The target is an ATPase AAA-type core domain-containing protein.

Target sequence: MPNLNSLALSSNVTFFGGGNGLYILDEPEAALSPIKQMAMLTIINELVKKKSQFIIATHSPILMAYPDADIFVIDDDGIMKTPYKKTDNYIITRKFLENPEKMMGYLFE

Starting binder: MSEERRRVVIFARRRRGGGEEEERSREAEAEGESEEARERRRLLEEAARLVAEIRRRRREKGEEGEVFVMPIDRMTVESLKFLIEILKRILEEA

Folding the sequences together gives this model.
């Protein structure tokens, strides 16, 4: 049976206009599976091809991977433009997934 | 000629570590909670005003693209300040 939460999340995605839109999204990946986050990248790319702009607050290493995105990391000391592969979101996620058992060893010492 | 500008801007909050920093932040947050809440309200109102101005200018130009904003009332003060800077730059480039 389809997941009712999945349907509700799909119905919350508004139709985007015919181009040149502005989308301000705050953690849009909440309650989305990784495959649905990848589908969101597809939607973002199609709208960008039509001259739309996106401003996205996110922690998702999937959404942050959008090519040609400017990424700004915000902490208590300020705001810094950061390449994707130098973000903690990318580095830590990659290291964890490369060898989860090894990472668990470090975490549980 | 119009130069293509970056169409996707992402901001991410870096996580804090440490128990002492966590306790101090919680204590400061509690003591300044009404002042931070007032600043957040002012920033939310400014963001709403900037979005409305963007919509107005786009309507005046006959631009039909939608302006869609998810609820932002839970963004941190720092994130709201950055969003406001971006919105102001969008207005300047209009």
């Amino acid at each position: 049976m389809p997941n009712l939460n999945s349907l509700a999340l799909s119905s919350n995605v508004t139709f985007f206009g015919g181009g040149n839109g502005l989308y301000i999204l705050d953690e849009p990946e909440a309650a989305l599976s990784p495959i649905k986050q990848m589908a969101m990248l597809t939607i973002i790319n199609e709208l960008v091809k039509k001259k739309s702009q996106f401003i996205i607050a996110t922690h998702s290493p999937i959404l942050m991977a959008y090519p040609d995105a400017d990424i700004f990391v915000i902490d208590d000391d300020g705001i810094m433009k950061t390449p994707y592969k130098k973000t903690d979101n990318y580095i830590i996620t990659r290291k964890f997934l490369e060898n989860p058992e090894k990472m668990m060893g470090y975490l549980f010492e | 000629m119009s130069e293509e500008r970056r169409r996707v801007v992402i901001f991410a909050r870096r996580r804090r570590g440490g128990g002492e920093e966590e306790e101090r932040s919680r204590e400061a947050e509690a003591e300044g909670e009404s002042e931070e809440a007032r600043e957040r309200r002012r920033l939310l109102e400014e963001a709403a005003r900037l979005v409305a101005e963007i919509r107005r200018r786009r309507r005046e130009k006959g631009e039909e693209g939608e302006v869609f904003v998810m609820p932002i009332d839970r963004m941190t003060v720092e994130s709201l300040k950055f969003l406001i800077e971006i919105l102001k730059r969008i207005l300047e480039e209009a």

All the structures and binding outcomes here were computed, and none was measured in an experiment.

## Mutant 1: Glu66

Changing the binder's glutamate 66 to leucine greatly reduced predicted binding. This loop residue had rested against the target's Phe16 and Tyr23, with its backbone hydrogen-bonded to Leu22. The mutant could not be placed reliably on the target. Leucine could in principle keep both kinds of contact, so they do not explain the loss.

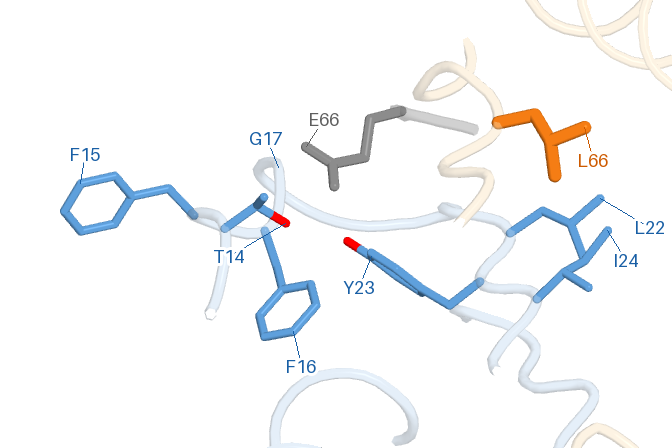
Glutamate 66 (gray) to leucine (orange), overlaid on the earlier pose, with target residues including Phe16, Leu22 and Tyr23 in blue. In every panel, a dashed line is a polar contact in that particular model; only those that persist from model to model count as bonds in the text.

## Mutant 2: Gly65

Mutating glycine 65 to proline was expected to hurt binding badly. The glycine, in the same binder loop, had only grazed the target's loop at Gly19, Asn20 and Gly21, yet the mutant gave no trustworthy complex. Proline restricts the backbone and may have prevented the bend leading into the binder's second strand.

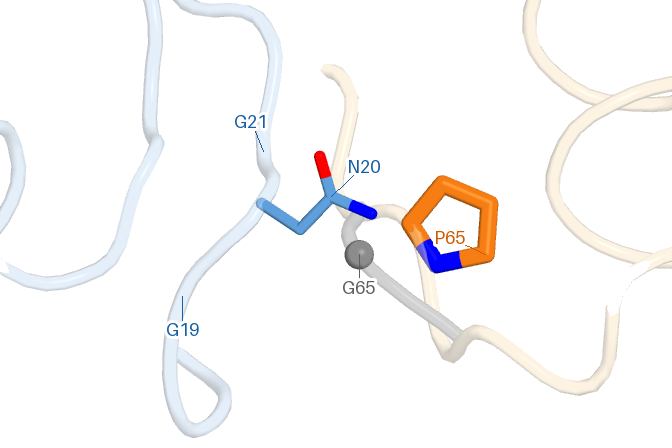
Glycine 65 to proline, beside the target's Gly19, Asn20 and Gly21.

## Mutant 3: Ile10

With isoleucine 10 changed to glycine, predicted binding was sharply reduced. From the binder's first strand, the isoleucine had packed against the target's Met64, Ala69 and Ile71 while its backbone paired with Asp70 and Phe72. The mutant's placement was uncertain. Glycine probably both emptied a hydrophobic patch and loosened the strand.

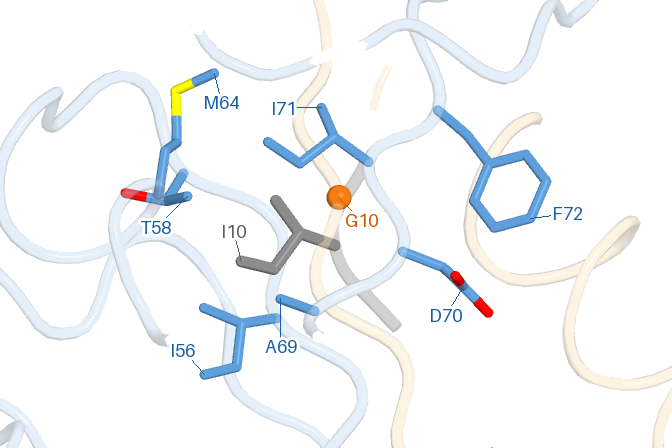
Isoleucine 10 to glycine, with the target's Met64, Ala69 and Ile71.

## Mutant 4: Phe82

The mutation of phenylalanine 82 to tyrosine strongly reduced predicted binding. In the binder's third helix, phenylalanine had met the target's Phe72, Ile74 and Ile79, whereas tyrosine kept only Ile79. The binder's Arg6 also lost its hydrogen bond to the target's Asp68, and Glu66 its contact with Phe16. The added hydroxyl was probably hard to accommodate among nonpolar side chains.

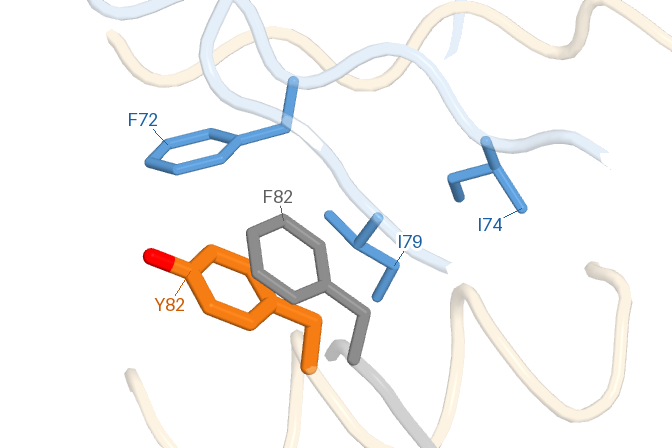
Phenylalanine 82 to tyrosine, near the target's Phe72, Ile74 and Ile79.

## Mutant 5: Glu66 and Ile90

Glutamate 66 to phenylalanine and isoleucine 90 to threonine were together expected to hurt binding severely. The glutamate had lain against the target's Phe16 and Tyr23, and the isoleucine, in the binder's third helix, against Leu22. No dependable complex emerged. A hydrophobic residue at 66 had fared poorly before, but a smaller, more polar one at 90 could also have contributed.

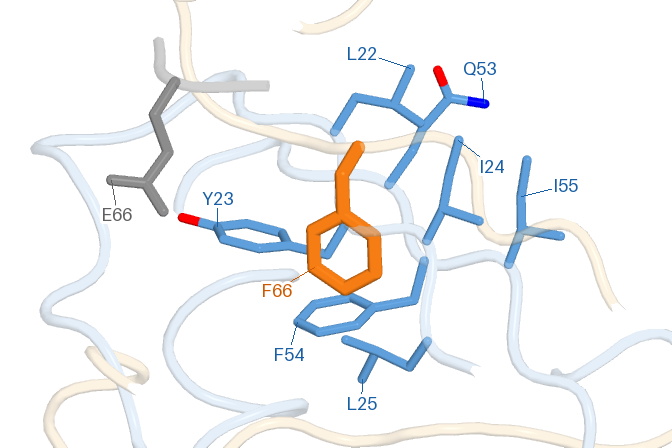
Glutamate 66 to phenylalanine, overlaid on the earlier pose, with the target's Leu22, Tyr23 and Ile24.

## Mutant 6: Arg13 and Phe68

Combining arginine 13 to isoleucine with phenylalanine 68 to glutamate greatly reduced predicted binding and left the binder's position unresolved. The arginine, in the first strand, had only brushed the target's His59 and Ile74. The phenylalanine, in the second, had covered the target's Tyr23 and Leu25. A charge on that hydrophobic surface seems the likelier cause, though neither mutation was tested alone.

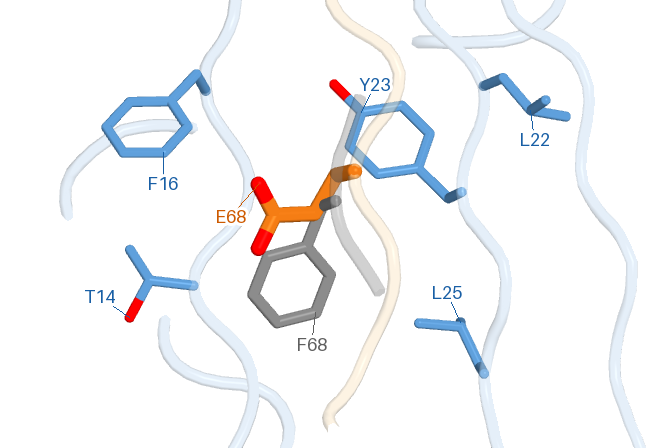
Phenylalanine 68 to glutamate, facing the target's Phe16, Tyr23 and Leu25.

## Mutant 7: Leu83

Changing leucine 83 to phenylalanine reduced predicted binding by a wide margin. This third-helix leucine had sat on the target's Ile24 and Ile55; the ring kept Ile24 but met Asp26 in place of Ile55. Some contacts formed elsewhere, while the binder's Phe11, Ile54 and Glu66 came away from the target's Ala57, Leu22 and Phe16, respectively. The extra bulk apparently shifted the fit across the interface.

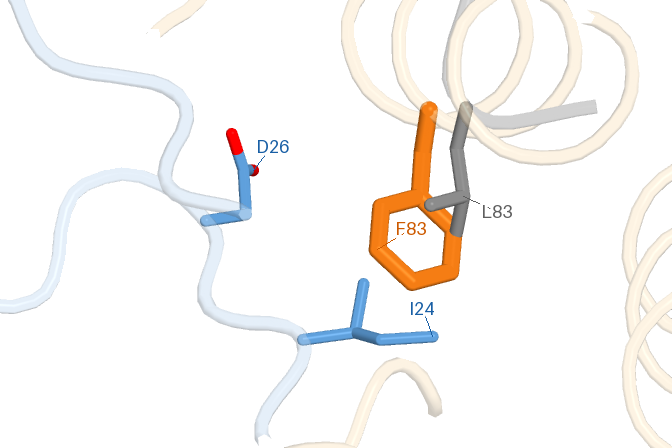
Leucine 83 to phenylalanine, with the old binder overlaid on the new pose, beside the target's Ile24 and Asp26.

## Mutant 8: Val9 and Phe68

When valine 9 to isoleucine was paired with phenylalanine 68 to glutamate, predicted binding was heavily reduced, and no credible arrangement was found. The valine, in the first strand, had touched the target's Phe72, and isoleucine is only a carbon larger. Suspicion falls more on the glutamate, shared with mutant 6, which removed the ring lying over the target's Tyr23 and Leu25.

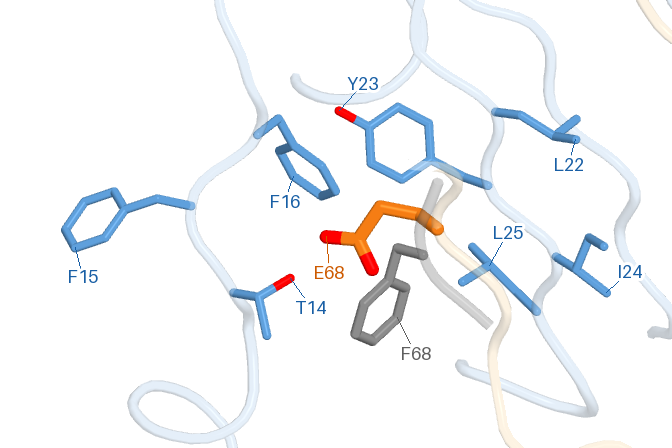
Phenylalanine 68 to glutamate, overlaid on the earlier pose, with the target's Tyr23, Ile24 and Leu25.

## Mutant 9: Ser79 and Ile90

Serine 79 to isoleucine, together with isoleucine 90 to valine, was expected to hurt binding. Both lie in the binder's third helix. Position 79 went from skimming the target's Ile74 to packing against it, but the shortened side chain at 90 now scarcely reached Leu22. The binder's Arg6 also lost its hydrogen bond to the target's Asp68. The effects of the two mutations cannot be separated.

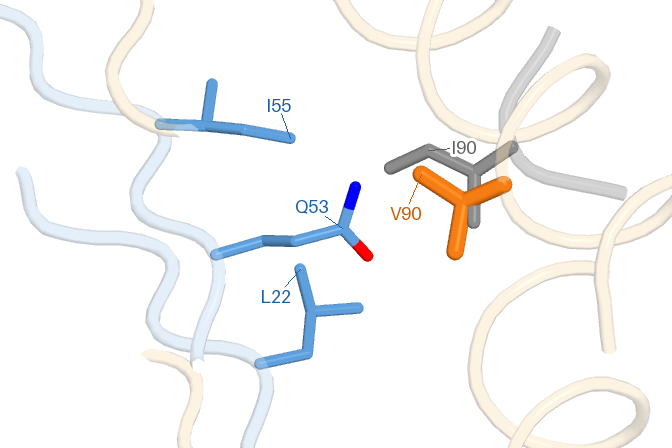
Isoleucine 90 to valine, near the target's Leu22, Gln53 and Ile55.

## Mutant 10: Arg16 and Phe82

Changing arginine 16 to histidine and phenylalanine 82 to methionine sharply reduced predicted binding. The arginine had leaned from a loop onto the target's Asp76, and the phenylalanine had covered Phe72, Ile74 and Ile79. The new model was too uncertain to show contacts. Flexible methionine may fill that patch less well than a flat ring, although the histidine could share the blame.

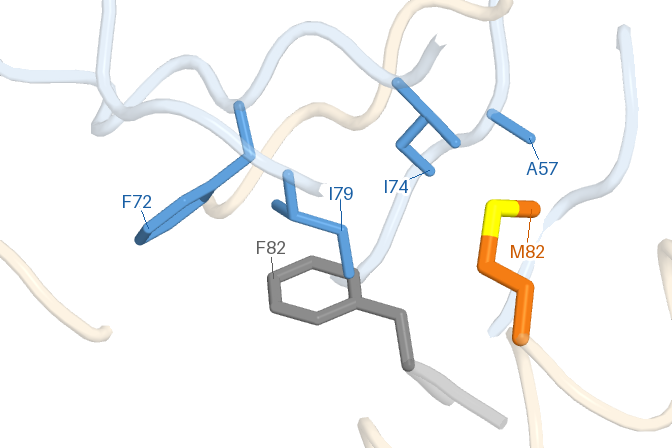
Phenylalanine 82 to methionine, with the target's Ala57, Phe72, Ile74 and Ile79.

## Mutant 11: Ile54

Isoleucine 54 to methionine was expected to hurt binding a great deal. The isoleucine had reached from the binder's second helix to the target's Leu22, and the mutant had no well-defined placement. Since both residues are hydrophobic, isoleucine's compact, branched shape may be what mattered.

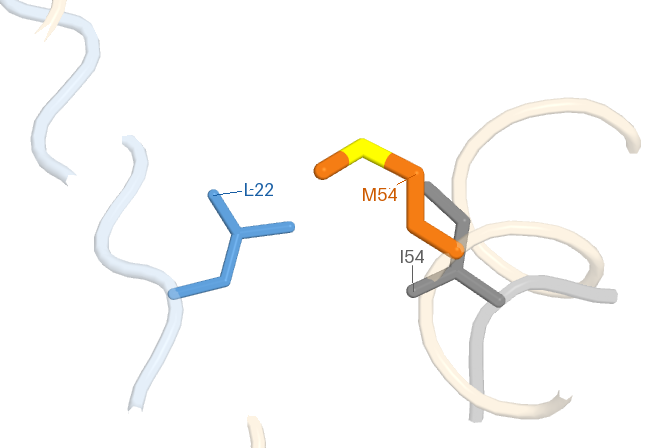
Isoleucine 54 to methionine, overlaid on the earlier pose, beside the target's Leu22.

## Mutant 12: Arg13

Mutating arginine 13 to tryptophan reduced predicted binding. Arginine had made only glancing contact, whereas tryptophan packed against the target's Glu27, Ala57, His59 and Ile74 and hydrogen-bonded to His59. Elsewhere, the binder's Glu66 lost its contact with the target's Tyr23. With so much gained locally, the contacts do not readily account for the result.

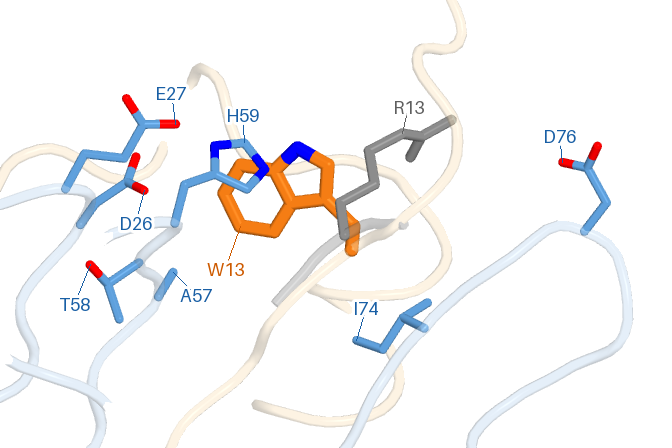
Arginine 13 to tryptophan, among the target's Glu27, Ala57, His59 and Ile74.

## Mutant 13: Leu87

With leucine 87 changed to phenylalanine, predicted binding was greatly reduced, and the complex could not be modelled with confidence. This third-helix leucine had been only just within reach of the target's Ile24 and Ile55. There was little direct contact to lose, so the ring may instead have crowded the binder's own core.

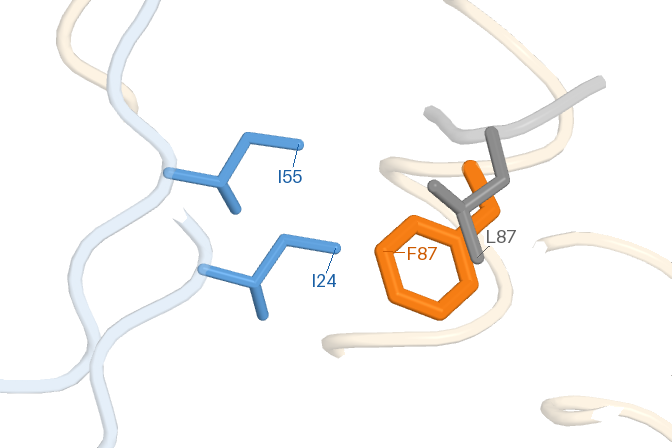
Leucine 87 to phenylalanine, overlaid on the earlier pose, with the target's Ile24 and Ile55.

## Mutant 14: Val67

Valine 67 to methionine was expected to hurt binding severely. From the second strand, valine had joined the binder's Ile54 and Ile90 around the target's Leu22. The mutant yielded no reliable pose, perhaps because that cluster had little room for a longer side chain.

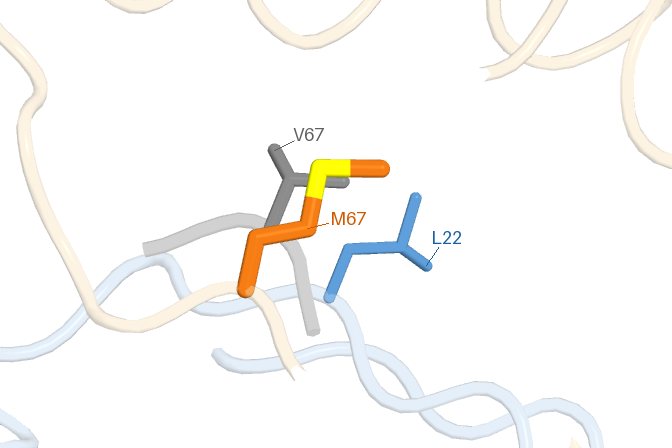
Valine 67 to methionine, beside the target's Leu22.

## Mutant 15: Val67

Changing valine 67 to phenylalanine strongly reduced predicted binding. The ring still touched the target's Leu22, but the binder's Ile54 and Ile90 no longer did, and its Arg6 lost the hydrogen bond to the target's Asp68. Taken with the methionine result, this suggests that a large residue here displaces its neighbours.

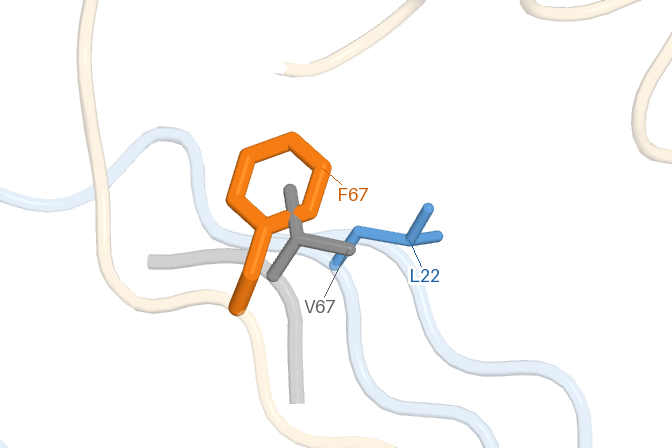
Valine 67 to phenylalanine, beside the target's Leu22.

## Mutant 16: Arg13 and Phe82

Arginine 13 to asparagine and phenylalanine 82 to aspartate together reduced predicted binding, so the starting binder remained the best design so far. The asparagine's backbone hydrogen-bonded to the target's His59, while the aspartate kept Ile74 but gave up Phe72 and Ile79. Losing that hydrophobic cover probably hurt. The penalty was smaller than in the other mutants at 82, possibly softened by the asparagine or by new contacts from the binder's Arg6, Arg15 and Arg58.

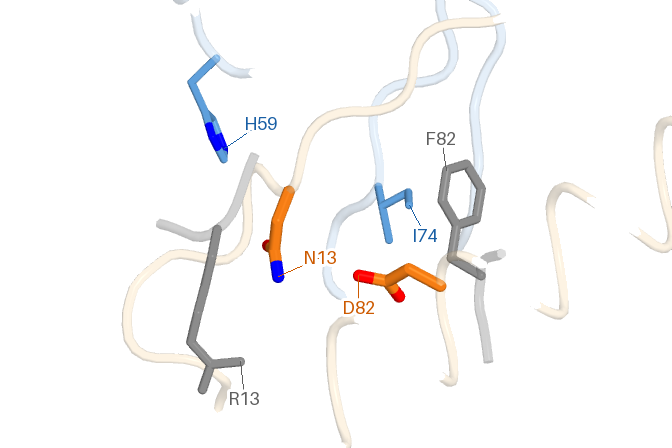
Phenylalanine 82 to aspartate and arginine 13 to asparagine, with the old binder overlaid on the new pose, near the target's His59 and Ile74.

## Mutant 17: Phe11

Mutating phenylalanine 11 to leucine improved predicted binding, and this mutant became the best design so far. Leucine retained the first strand's backbone hydrogen bonds to the target's Ile56 and Thr58 and its packing against Ile55, Ala57 and Ile74. It no longer reached Phe72, and the binder's Glu66 came off the target's Tyr23. The contacts alone do not explain the gain, but a smaller hydrophobic residue may sit there with less strain.

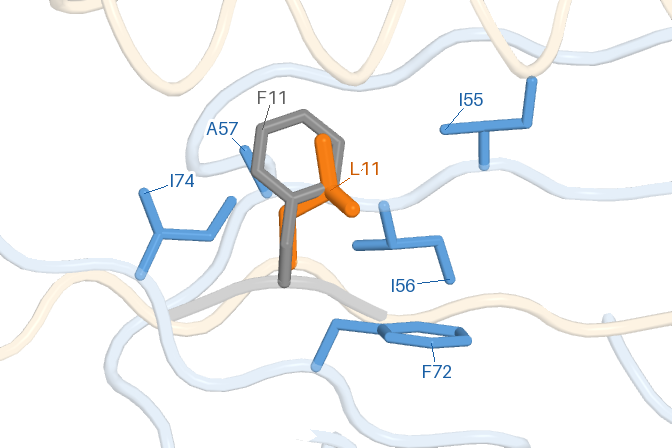
Phenylalanine 11 to leucine, among the target's Ile55, Ala57, Phe72 and Ile74.

## Mutant 18: Phe68

Phenylalanine 68 to isoleucine, made in the Leu11 design, was expected to hurt binding. The backbone still paired with the target's Leu22 and Ile24, and the side chain still met Tyr23, but it fell short of Leu25. The ring's reach seems to matter as well as its hydrophobicity, and phenylalanine was retained.

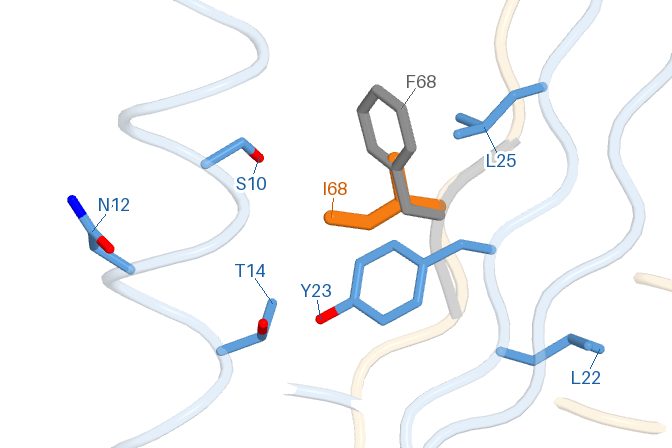
Phenylalanine 68 to isoleucine, with the target's Leu22, Tyr23 and Leu25.

## Mutant 19: Val9 and Ala12

Adding valine 9 to isoleucine and alanine 12 to tyrosine to the Leu11 design improved predicted binding, and both mutations were kept. Isoleucine made the same first-strand contacts as valine. Alanine had packed only against the target's Val73, whereas tyrosine also reached His59, Met64, Asp88 and Asn89 and hydrogen-bonded to Asp88, with the backbone pairing intact. The binder's Glu66 regained the target's Tyr23, while its Ile90 left Leu22. Tyrosine, offering a broad ring and a hydroxyl to a partly polar surface, is the likelier source of the gain, but it was never tested alone.

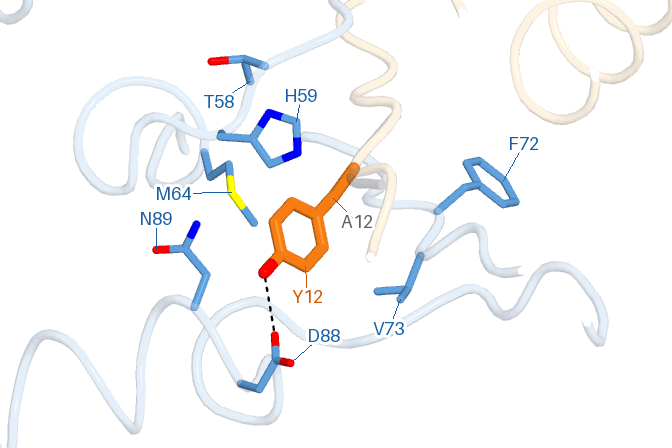
Alanine 12 to tyrosine, with the target's His59, Met64, Val73, Asp88 and Asn89.

## The resulting design

Mutant 19 was the best overall, carrying valine 9 to isoleucine, phenylalanine 11 to leucine and alanine 12 to tyrosine. Its predicted binding was greatly improved over the start, and its interface was modelled with confidence.

Final binder: MSEERRRVIILYRRRRGGGEEEERSREAEAEGESEEARERRRLLEEAARLVAEIRRRRREKGEEGEVFVMPIDRMTVESLKFLIEILKRILEEA

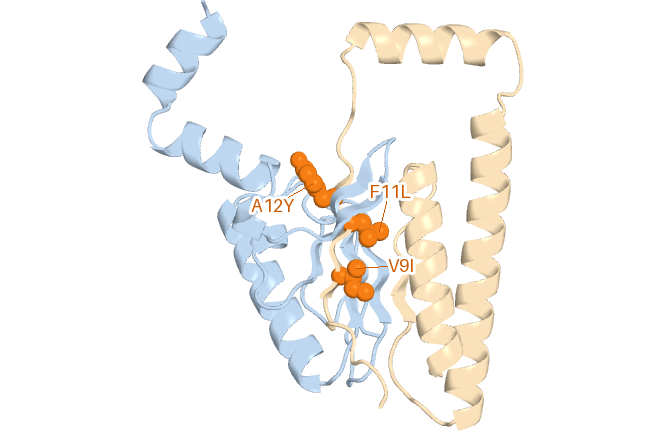
The whole final complex, with the target in pale blue, the binder in pale orange and the side chains that differ from the start as orange spheres.

## What this target wants

The predictions favor a binder that pairs its strands with the target's backbone and covers the adjoining hydrophobic surfaces with closely sized side chains. The first strand runs between the target's Phe54 to Thr58 and Asp70 to Ile74 segments. It did best with isoleucine at 9 and 10, leucine at 11 and, at 12, a tyrosine reaching the target's Asp88. On either side, the binder's Arg6 and Arg14 form modelled salt bridges with target aspartates, though neither was mutated.

Around the target's Leu22, the predictions favor compact, branched residues, as in the binder's Ile54 and Val67. They favor phenylalanine at 68 to span the target's Tyr23 and Leu25, phenylalanine at 82 to cover Phe72, Ile74 and Ile79, and leucine at 83 and 87.

The computed outcomes argue against longer or bulkier residues at binder positions 54, 67, 83 and 87, polar or charged groups at 68 and 82, glycine at 10, proline at 65 and hydrophobic replacements for Glu66. As tryptophan at 13 showed, extra contact alone was not enough to improve predicted binding.